# Designing an antibody Fv against a ribbon-helix-helix antitoxin

The target is the ribbon-helix-helix domain antitoxin of a Eubacteriales toxin-antitoxin system.

Target sequence: MSTLTVSKERLNFTVDLLITMVVEELAKETGKDYKEVLMDFLTSKTGKALYDDSNGLWHNGPSYIADMYIDEKNHLQK

Starting Fv, with heavy (H:) and light (L:) chains each numbered sequentially: VH: EVQLVESGGGLVQPGGSLRLSCAASEFTISLYPMSWVRQAPGKGLEWVSVILRTGGTNYADSVKGRFTISRDNSKNTLYLQMNSLRAEDTGVYYCARLPFKFGDYWGQGTLVTVSS VL: DIQMTQSPSSLSASVGDRVTITCQASQDVGVGLNWYQQKPGKAPKLLIFDASNLRTGVPSRFSASGSGTDFTFTISSLQPEDIATYYCHQLFTERLTFGQGTRLEIK

A model of the two together, with the target as the first chain:
């Protein structure tokens, strides 16, 4: 949607808020501990990609990002 | 269950200070974004401030420079230090853990009245 | 700050009516927008998250859509218990702004 360049400070704020929402969704759905899910998400390809402004992922909602992460984990298991 | 309990509201003169507290239970406050939201009598909701998991903070323009959000992780408590209070700061102040797909958590609110 | 403008500011409708409230953001907020219901003396209650997703337990007569700058909230058949003030709230930027609210009353 937006293609505007944002400051690193704004990007970090927005992405951190989004990560919290994604991890809450993942923890609730899987029954896993929130802190464990947070650490696993932050180190995943999906989690790292959120901080890359060039891909625009941070414009998406938490459920979209959660699905991306689940797809990533399913491919790693195959 | 998750609970948030605000305290520290009261009557204060313009130019005065108050510190609001929000005690959290059943979750670790430092792992979630937390915010203060206020509501003047008969008026709408106004976002005041946020503190993120990483410690980053932000403020509404109307309070920036006068209010400070902070937390004490050992007490699992969120704070709002309010300085240089004005009549327009009057209202009920809520603390909130920002909403998720499965629910949102708000305290009961604490009333701040700024009046001569 | 991002301005969130709701229309209308107040609305009277009859039981069974379709009610529509709009929210316009002053800049792109993607789908990072929630809708809240607040009854007098109570804390707000989340109804819709991520622009269009109904929170579990919220009646299906509530719905919402939109992305970017223009968002719509709808009650398909107004019920007496829906008397409240409704707010949009954006969580896309570091400035977590609310709309000014829409007060809904029964005729």
């Amino acid at each position: 949607m937006s293609t505007l360049t944002v400051s690193k400070e704004r990007l970090n704020f927005t992405v951190d808020l989004l990560i919290t929402m994604v991890v809450e969704e993942l923890a609730k759905e899987t029954g896993k501990d929130y802190k464990e899910v947070l650490m696993d998400f932050l180190t995943s390809k999906t989690g790292k990609a959120l901080y890359d402004d060039s891909n625009g992922l941070w414009h998406n909602g938490p459920s979209y990002i959660a699905d991306m992460y689940i797809d990533e984990k399913n491919h790693l298991q195959k | 269950e998750v609970q948030l309990v605000e305290s520290g509201g009261g009557l204060v003169q313009p130019g005065g200070s108050l510190r609001l507290s929000c005690a959290a239970s059943e979750f670790t406050i430092s792992l979630y974004p937390m915010s203060w939201v206020r509501q003047a009598p008969g008026k709408g909701l106004e976002w005041v401030s946020v503190i993120l998991r990483t410690g980053g903070t932000n403020y509404a323009d109307s309070v920036k420079g006068r209010f400070t959000i902070s937390r004490d992780n050992s007490k699992n408590t969120l704070y709002l230090q309010m300085n240089s209070l004005r009549a327009e700061d009057t209202g009920v102040y809520y603390c909130a853990r920002l909403p998720f797909k499965f629910g949102d958590y708000w305290g009961q609110g604490t009333l701040v009245t700024v009046s001569s | 700050d991002i301005q969130m403008t709701q229309s209308p500011s107040s609305l009277s409708a009859s039981v069974g009516d379709r009610v529509t409230i709009t929210c316009q953001a002053s800049q792109d907020v993607g789908v990072g927008l929630n809708w809240y219901q607040q009854k007098p003396g109570k804390a707000p209650k989340l109804l819709i998250f991520d622009a269009s997703n109904l929170r579990t337990g919220v009646p299906s007569r509530f719905s919402a859509s939109g992305s970017g700058t223009d968002f719509t909230f709808t009650i398909s058949s107004l019920q007496p218990e829906d008397i409240a003030t409704y707010y949009c709230h954006q969580l896309f930027t570091e400035r977590l702004t609310f709309g000014q609210g829409t007060r809904l009353e029964i005729k």

Every structure and outcome here is a prediction, and none rests on a binding measurement.

## Trial 1: H:N58D/H:L98F

What happens with aspartate at H:58 in CDR-H2 and phenylalanine at H:98 in CDR-H3?

The prediction is essentially unchanged, and the starting design stays. Neither position holds a steady contact with the target before or after, which may be why the added charge and ring matter so little. Elsewhere, L:E94 stops resting against target R10.

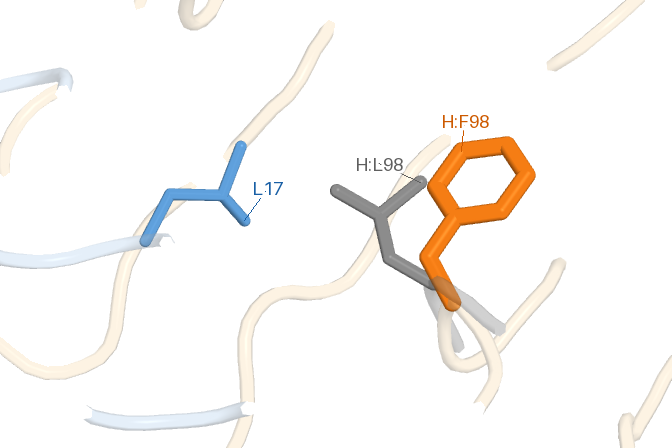
H:L98F is shown near target L17, with the old side chain in gray, the new one in orange and the target in blue. Throughout, dashed lines are the polar contacts of just the one model drawn; a bond that most other predictions lack is treated as absent in the text.

## Trial 2: L:T93N

How does the design fare when threonine gives way to asparagine in CDR-L3?

It comes out ahead in the prediction, and L:T93N is carried forward. Both side chains lie against target R10. An amide may suit the polar surroundings of that arginine better than branched threonine, but the contacts do not explain the gain.

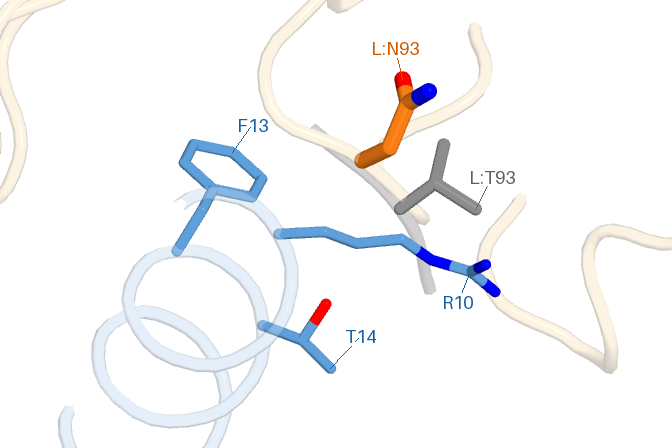
L:T93N is shown with target R10, F13 and T14.

## Trial 3: L:E94M

What follows from exchanging the neighboring CDR-L3 glutamate for methionine?

The replacement is computed to be unfavorable and is dropped. L:E94 leans on target F13 and sits close to the like charge of target E9. Methionine would remove that repulsion, yet the variant cannot be placed reliably on the target. Perhaps glutamate's polarity is useful here, with target R10 nearby.

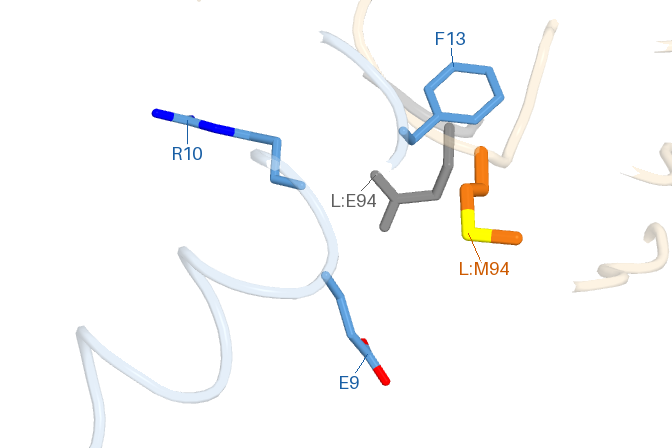
L:E94M appears beside target E9, R10 and F13.

## Trial 4: H:Y32L/H:N58K

How does leucine at H:32 in CDR-H1, paired with lysine at H:58, compare with the best design so far?

The pair falls far behind in the prediction and is not kept. Beforehand, H:Y32 rests against target Y34, while H:N58 only grazes target E9. Lysine could in principle complement that glutamate, but no dependable binding mode emerges. Losing the aromatic contact is a plausible cause, although the two replacements cannot be judged separately.

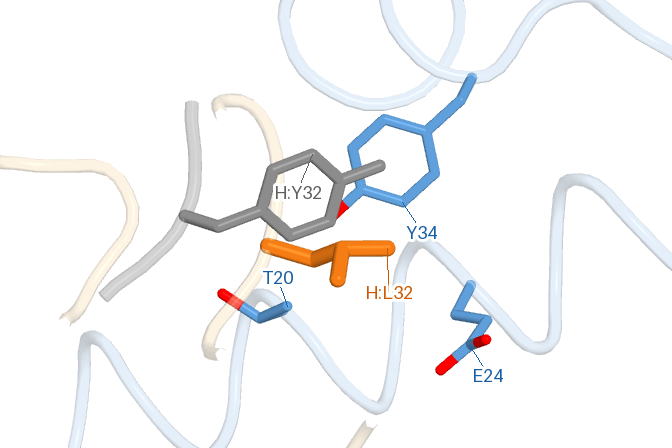
H:Y32L is drawn with target T20, E24 and Y34.

## Trial 5: L:F92L

What is the effect of leucine in place of the CDR-L3 phenylalanine?

It is computed to be strongly unfavorable, so phenylalanine stays. L:F92 lies against target R10 and W58 and makes a backbone hydrogen bond with target T14. With leucine, the placement of the Fv becomes uncertain. A flat ring can stack with arginine and tryptophan, so hydrophobicity alone is probably not enough.

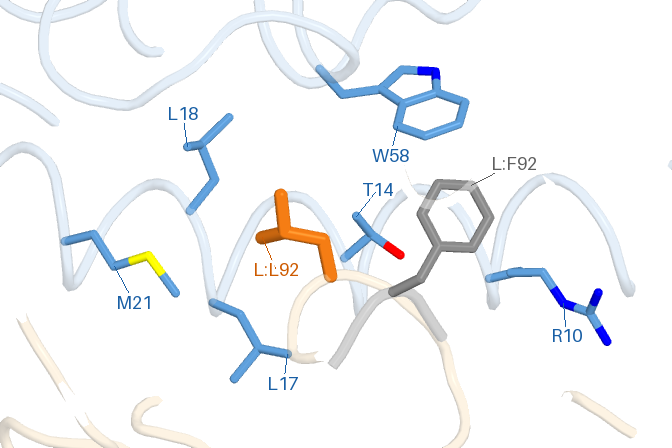
L:F92L is shown among target R10, T14, L17, L18, M21 and W58.

## Trial 6: L:F92I

How does isoleucine do at the same position?

This variant comes out behind in the prediction and is set aside. Phenylalanine's contacts with target R10, T14 and W58 give way to a model too uncertain to interpret. The setback is smaller than with leucine, but both aliphatic side chains point to a preference for an aromatic ring.

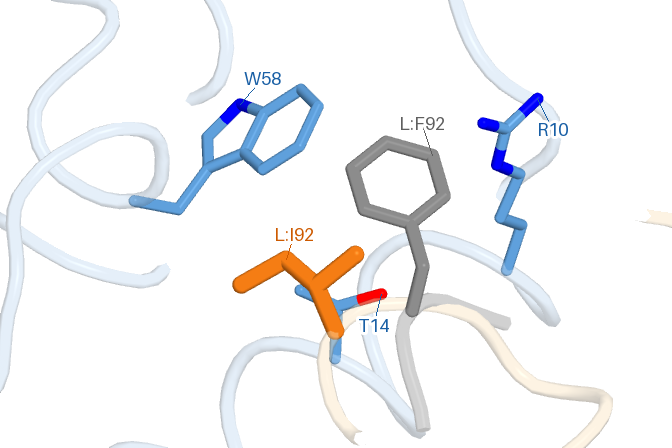
L:F92I appears with target R10, T14 and W58.

## Trial 7: H:P99W

What happens when tryptophan takes the place of the CDR-H3 proline?

The prediction puts the variant far behind, and it is discarded. H:P99 only brushes target M21, and the tryptophan version finds no trustworthy position on the target. A light contact need not mean spare room: the large indole may crowd the target helix or reshape the loop.

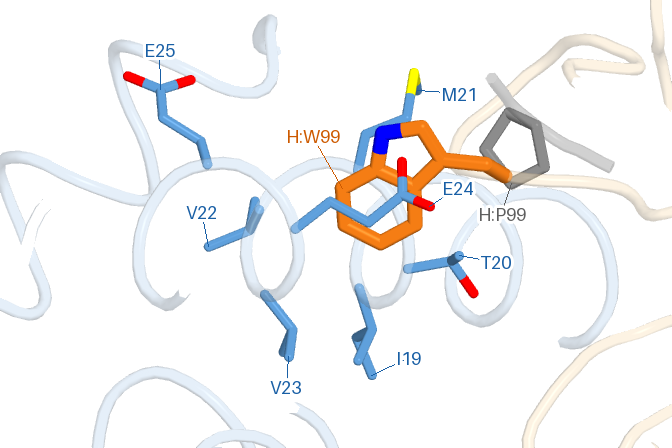
H:P99W is laid onto the earlier design's pose, beside target residues I19 through E25.

## Trial 8: L:D50T

Does it matter whether L:50 in CDR-L2 is aspartate or threonine?

Threonine is computed to be unfavorable, and aspartate remains. L:D50 sits against target P62, whereas the variant has no reliable modelled arrangement. The replacement removes a charge and adds a branch near the backbone, but the proline contact does not reveal which matters.

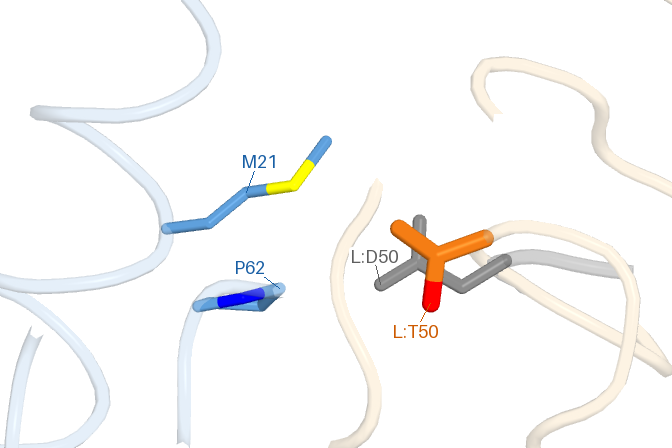
L:D50T is drawn near target M21 and P62.

## Trial 9: H:Y32H/H:L52W/H:R53G

What comes of histidine at H:32 together with tryptophan at H:52 and glycine at H:53 in CDR-H2?

The combination comes out far behind in the prediction and is dropped. In the best design so far, H:Y32 touches target Y34 and H:L52 touches target F13. H:R53 forms a salt bridge and a backbone hydrogen bond with target D16, lies along target L38 and L42, and hydrogen-bonds to target Y51.

The variant cannot be positioned with confidence. Glycine supplies neither arginine's charge nor its long aliphatic stem, which makes it a likely culprit, though the other replacements may contribute.

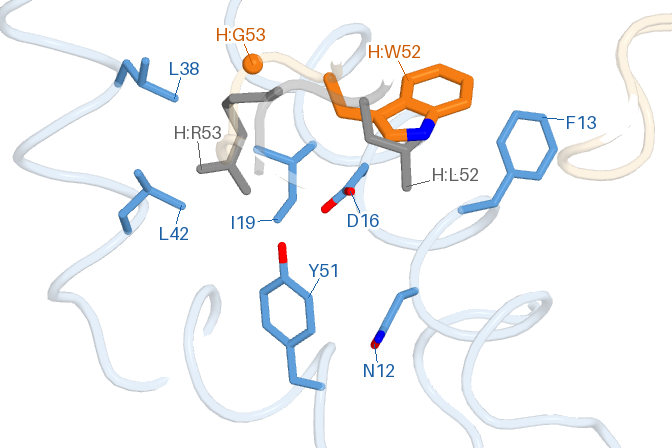
H:R53G and H:L52W are shown with target N12, F13, D16, I19, L38, L42 and Y51.

## Trial 10: L:F92Y

What does adding a hydroxyl to the ring at L:92 do?

Tyrosine is computed to be favorable and joins L:T93N in the best design so far. It preserves the packing against target R10 and the backbone hydrogen bond with target T14, and adds a hydrogen bond to target R10. The contact with target W58 is no longer seen. Keeping the ring while offering the arginine a polar partner probably accounts for the gain.

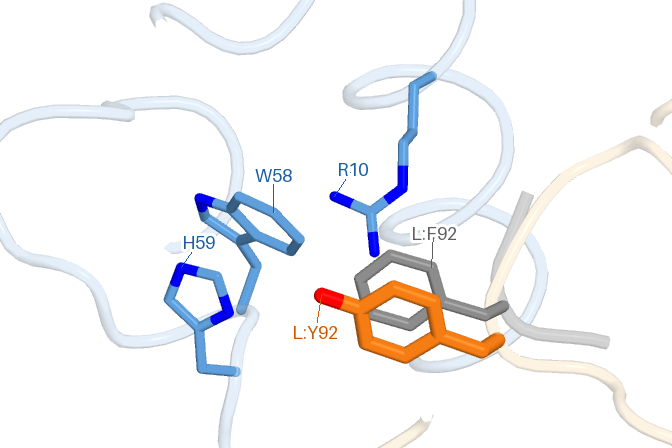
L:F92Y appears beside target R10, W58 and H59.

## Trial 11: H:P99D

How does the design respond to aspartate in place of proline at H:99?

It comes out ahead in the prediction, and the replacement is kept. Proline has no steady target contact at this stage, while aspartate settles against target T20 and E24, despite sharing the glutamate's charge.

Elsewhere, L:Y92 gains a backbone hydrogen bond with target R10, and L:E94 is no longer close to target E9. H:L98 loses its contact with target L17, as does H:F100 with target E24. Releasing proline's backbone constraint may allow an adjustment that outweighs the repulsion.

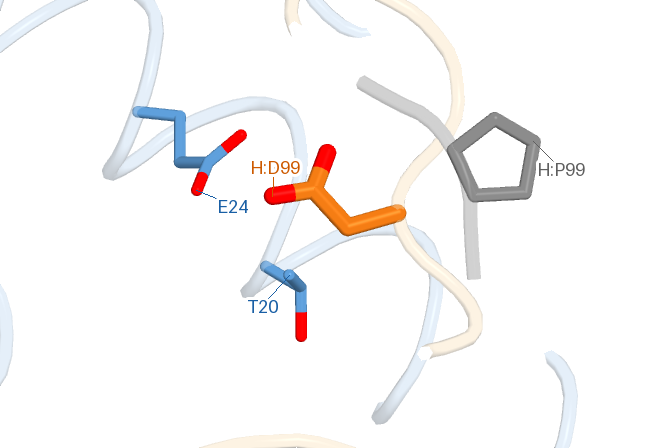
H:P99D is drawn with target T20 and E24.

## Trial 12: H:Y32Q/H:F102E

Where do glutamine at H:32 and glutamate at H:102 in CDR-H3 leave the design?

They leave it far behind in the prediction, and neither is retained. H:Y32 now lies against target T20, E24 and Y34 and hydrogen-bonds to that glutamate, while H:F102 covers target E24, E25 and K28. The variant's own contacts are uncertain. Both rings are gone and a negative charge is introduced by an acidic patch, and either change could be costly.

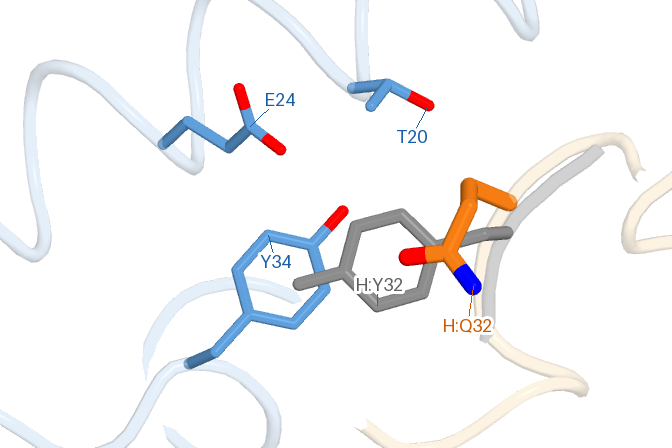
H:Y32Q is shown beside target T20, E24 and Y34.

## Trial 13: H:L31A/H:Y32D

What if CDR-H1 carries alanine at H:31 and aspartate at H:32?

This pair is computed to be highly unfavorable and is discarded. H:L31 nestles against target Y34, K35 and L38, with a backbone hydrogen bond to target Y34, and H:Y32 engages target T20, E24 and Y34. No convincing complex is modelled afterward. The smaller side chains probably sacrifice packing, and aspartate may also repel target E24.

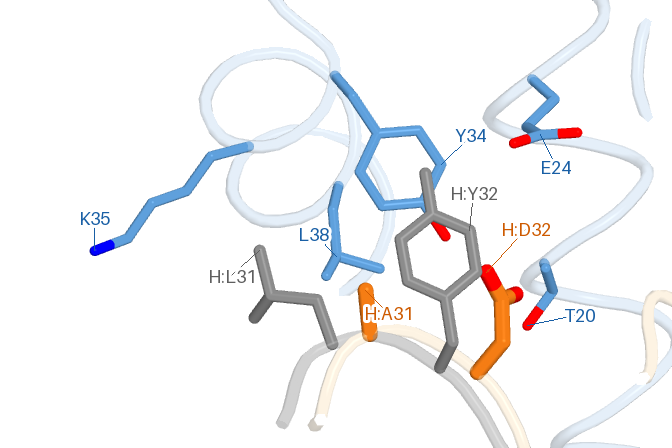
H:L31A/H:Y32D is laid onto the earlier design's pose, with target T20, E24, Y34, K35 and L38.

## Trial 14: H:K101Y

What results from turning the CDR-H3 lysine into tyrosine?

The variant comes out far behind in the prediction, so lysine stays. H:K101 forms a salt bridge with target E25, which neutral tyrosine cannot reproduce, and the variant's placement is unreliable. With the surrounding residues as they stand, the loop may depend on that charge pair.

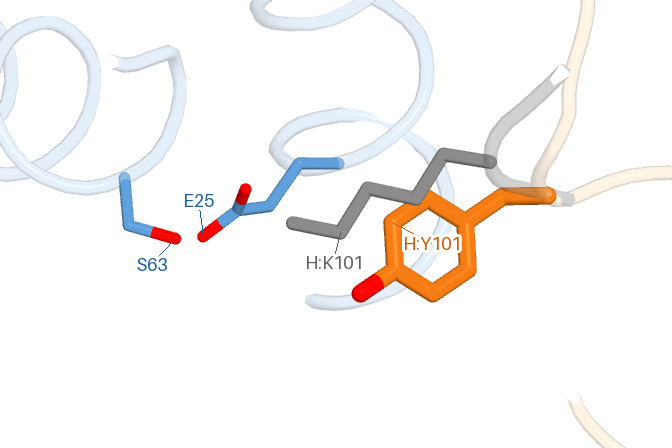
H:K101Y is overlaid on the earlier design's pose, near target E25 and S63.

## Trial 15: H:F102L

How does leucine compare with phenylalanine at H:102?

The replacement is computed to be strongly unfavorable and is not adopted. Leucine still reaches target E24 and K28 but loses phenylalanine's contact with target E25. In this setting the smaller side chain may cover the helix less well, though that modest difference hardly explains so large a drop.

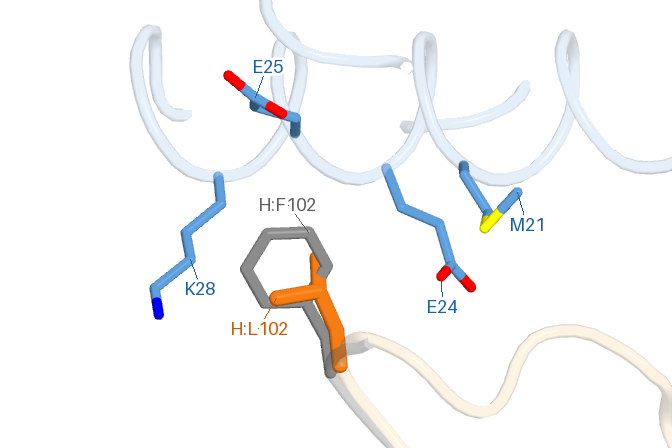
H:F102L appears with target M21, E24, E25 and K28.

## Trial 16: H:P33I/H:K101Y/H:F102L

What happens when the previous two replacements are combined with isoleucine at H:33 in CDR-H1?

Together they come out ahead in the prediction, and all three are carried forward. Where H:P33 touches target T20, isoleucine meets target D16 and L17. H:Y101 trades the salt bridge for a hydrogen bond to target E25 and lies along target E24, E25 and K28. H:L102 contacts target E24 and K28, and reaches target Y34 instead of E25.

H:F100, H:Y101 and H:L102 all gain backbone hydrogen bonds with target E24. H:L98 also picks up target L17, and H:F100 target T20. In exchange, H:R97 loses its salt bridge with target E24, H:L31 its packing against target Y34, and H:Y32 its contact with target T20.

CDR-H3 appears to reseat around target E24, accommodating two replacements that are each costly alone. H:P33I may enable this, but it is not tried alone, nor are the other two tried as a pair, so the credit belongs to the combination.

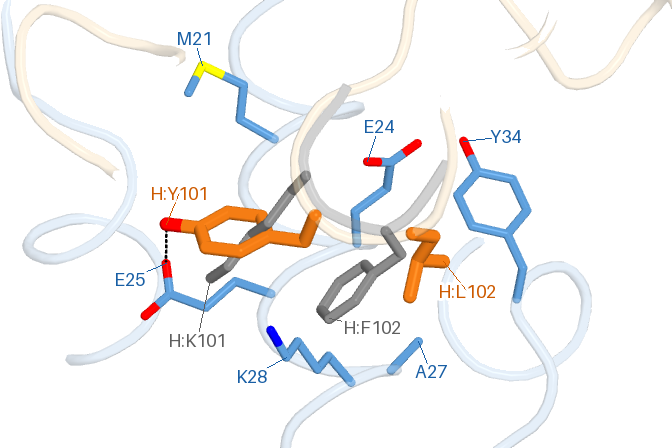
H:F102L and H:K101Y are shown with the old binder laid onto the new pose, beside target M21, E24, E25, A27, K28 and Y34.

## Trial 17: H:D99G/L:G32K

What is the effect of glycine at H:99 alongside lysine at L:32 in CDR-L1?

The pair is computed to be favorable and is kept. H:D99 holds a negative charge near target E24, whereas glycine merely skims that residue. L:G32 has no steady contact, and lysine lightly touches target L17 and M21.

H:F100 gains packing against target E24, and H:Y101 against target M21, while H:L98 parts from target L17 and L:N93 from target R10. Relief of charge repulsion is a reasonable explanation, but neither replacement is isolated.

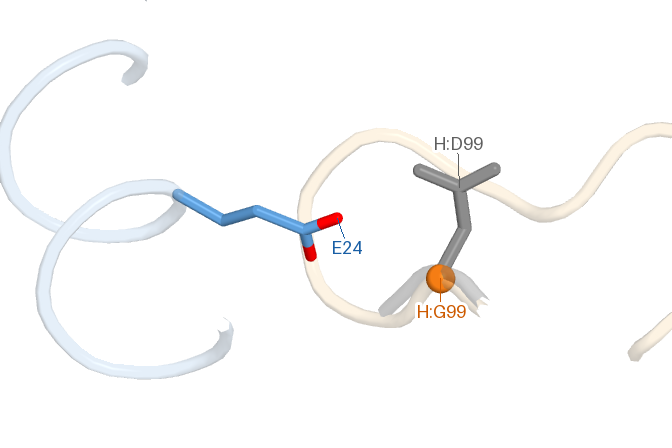
H:D99G is drawn next to target E24.

## The resulting design: H:P33I/H:P99G/H:K101Y/H:F102L/L:G32K/L:F92Y/L:T93N

The design from trial 17 is the best overall. It comes out far ahead of the start in the prediction, and its interface is modelled with confidence.

Final sequence: VH: EVQLVESGGGLVQPGGSLRLSCAASEFTISLYIMSWVRQAPGKGLEWVSVILRTGGTNYADSVKGRFTISRDNSKNTLYLQMNSLRAEDTGVYYCARLGFYLGDYWGQGTLVTVSS VL: DIQMTQSPSSLSASVGDRVTITCQASQDVGVKLNWYQQKPGKAPKLLIFDASNLRTGVPSRFSASGSGTDFTFTISSLQPEDIATYYCHQLYNERLTFGQGTRLEIK

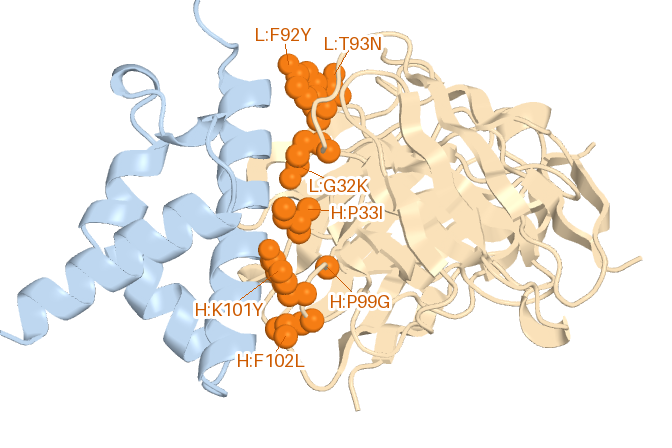
The whole final complex is shown with the target in pale blue, the binder in pale orange and the side chains that differ from the start as orange spheres.

## What this target wants from a binder

The predictions favor a binder that follows the target helix from E9 to K28. At one end, target R10 is best served by an aromatic ring at L:92, preferably tyrosine, with asparagine at L:93 and glutamate at L:94 alongside. In the middle, hydrophobic H:I33, H:L52, H:F100, L:F49, L:L91 and L:L96 cover target F13, L17 and M21, while H:R53 supplies a long, positive partner for target D16.

At the other end, the models favor CDR-H3 backbone hydrogen bonds with target E24, using H:Y101 and H:L102 as a set with H:I33. The best design has a small, uncharged residue at H:99 and keeps H:L31 and H:Y32 against the target's Y34, K35 and L38 patch.

The predictions argue against aliphatic residues at L:92, methionine at L:94, threonine at L:50, tryptophan at H:99, and making H:K101Y or H:F102L alone. Every variant lacking H:Y32 or H:R53 also falls far behind, though always with other replacements present, so retaining both is the cautious choice.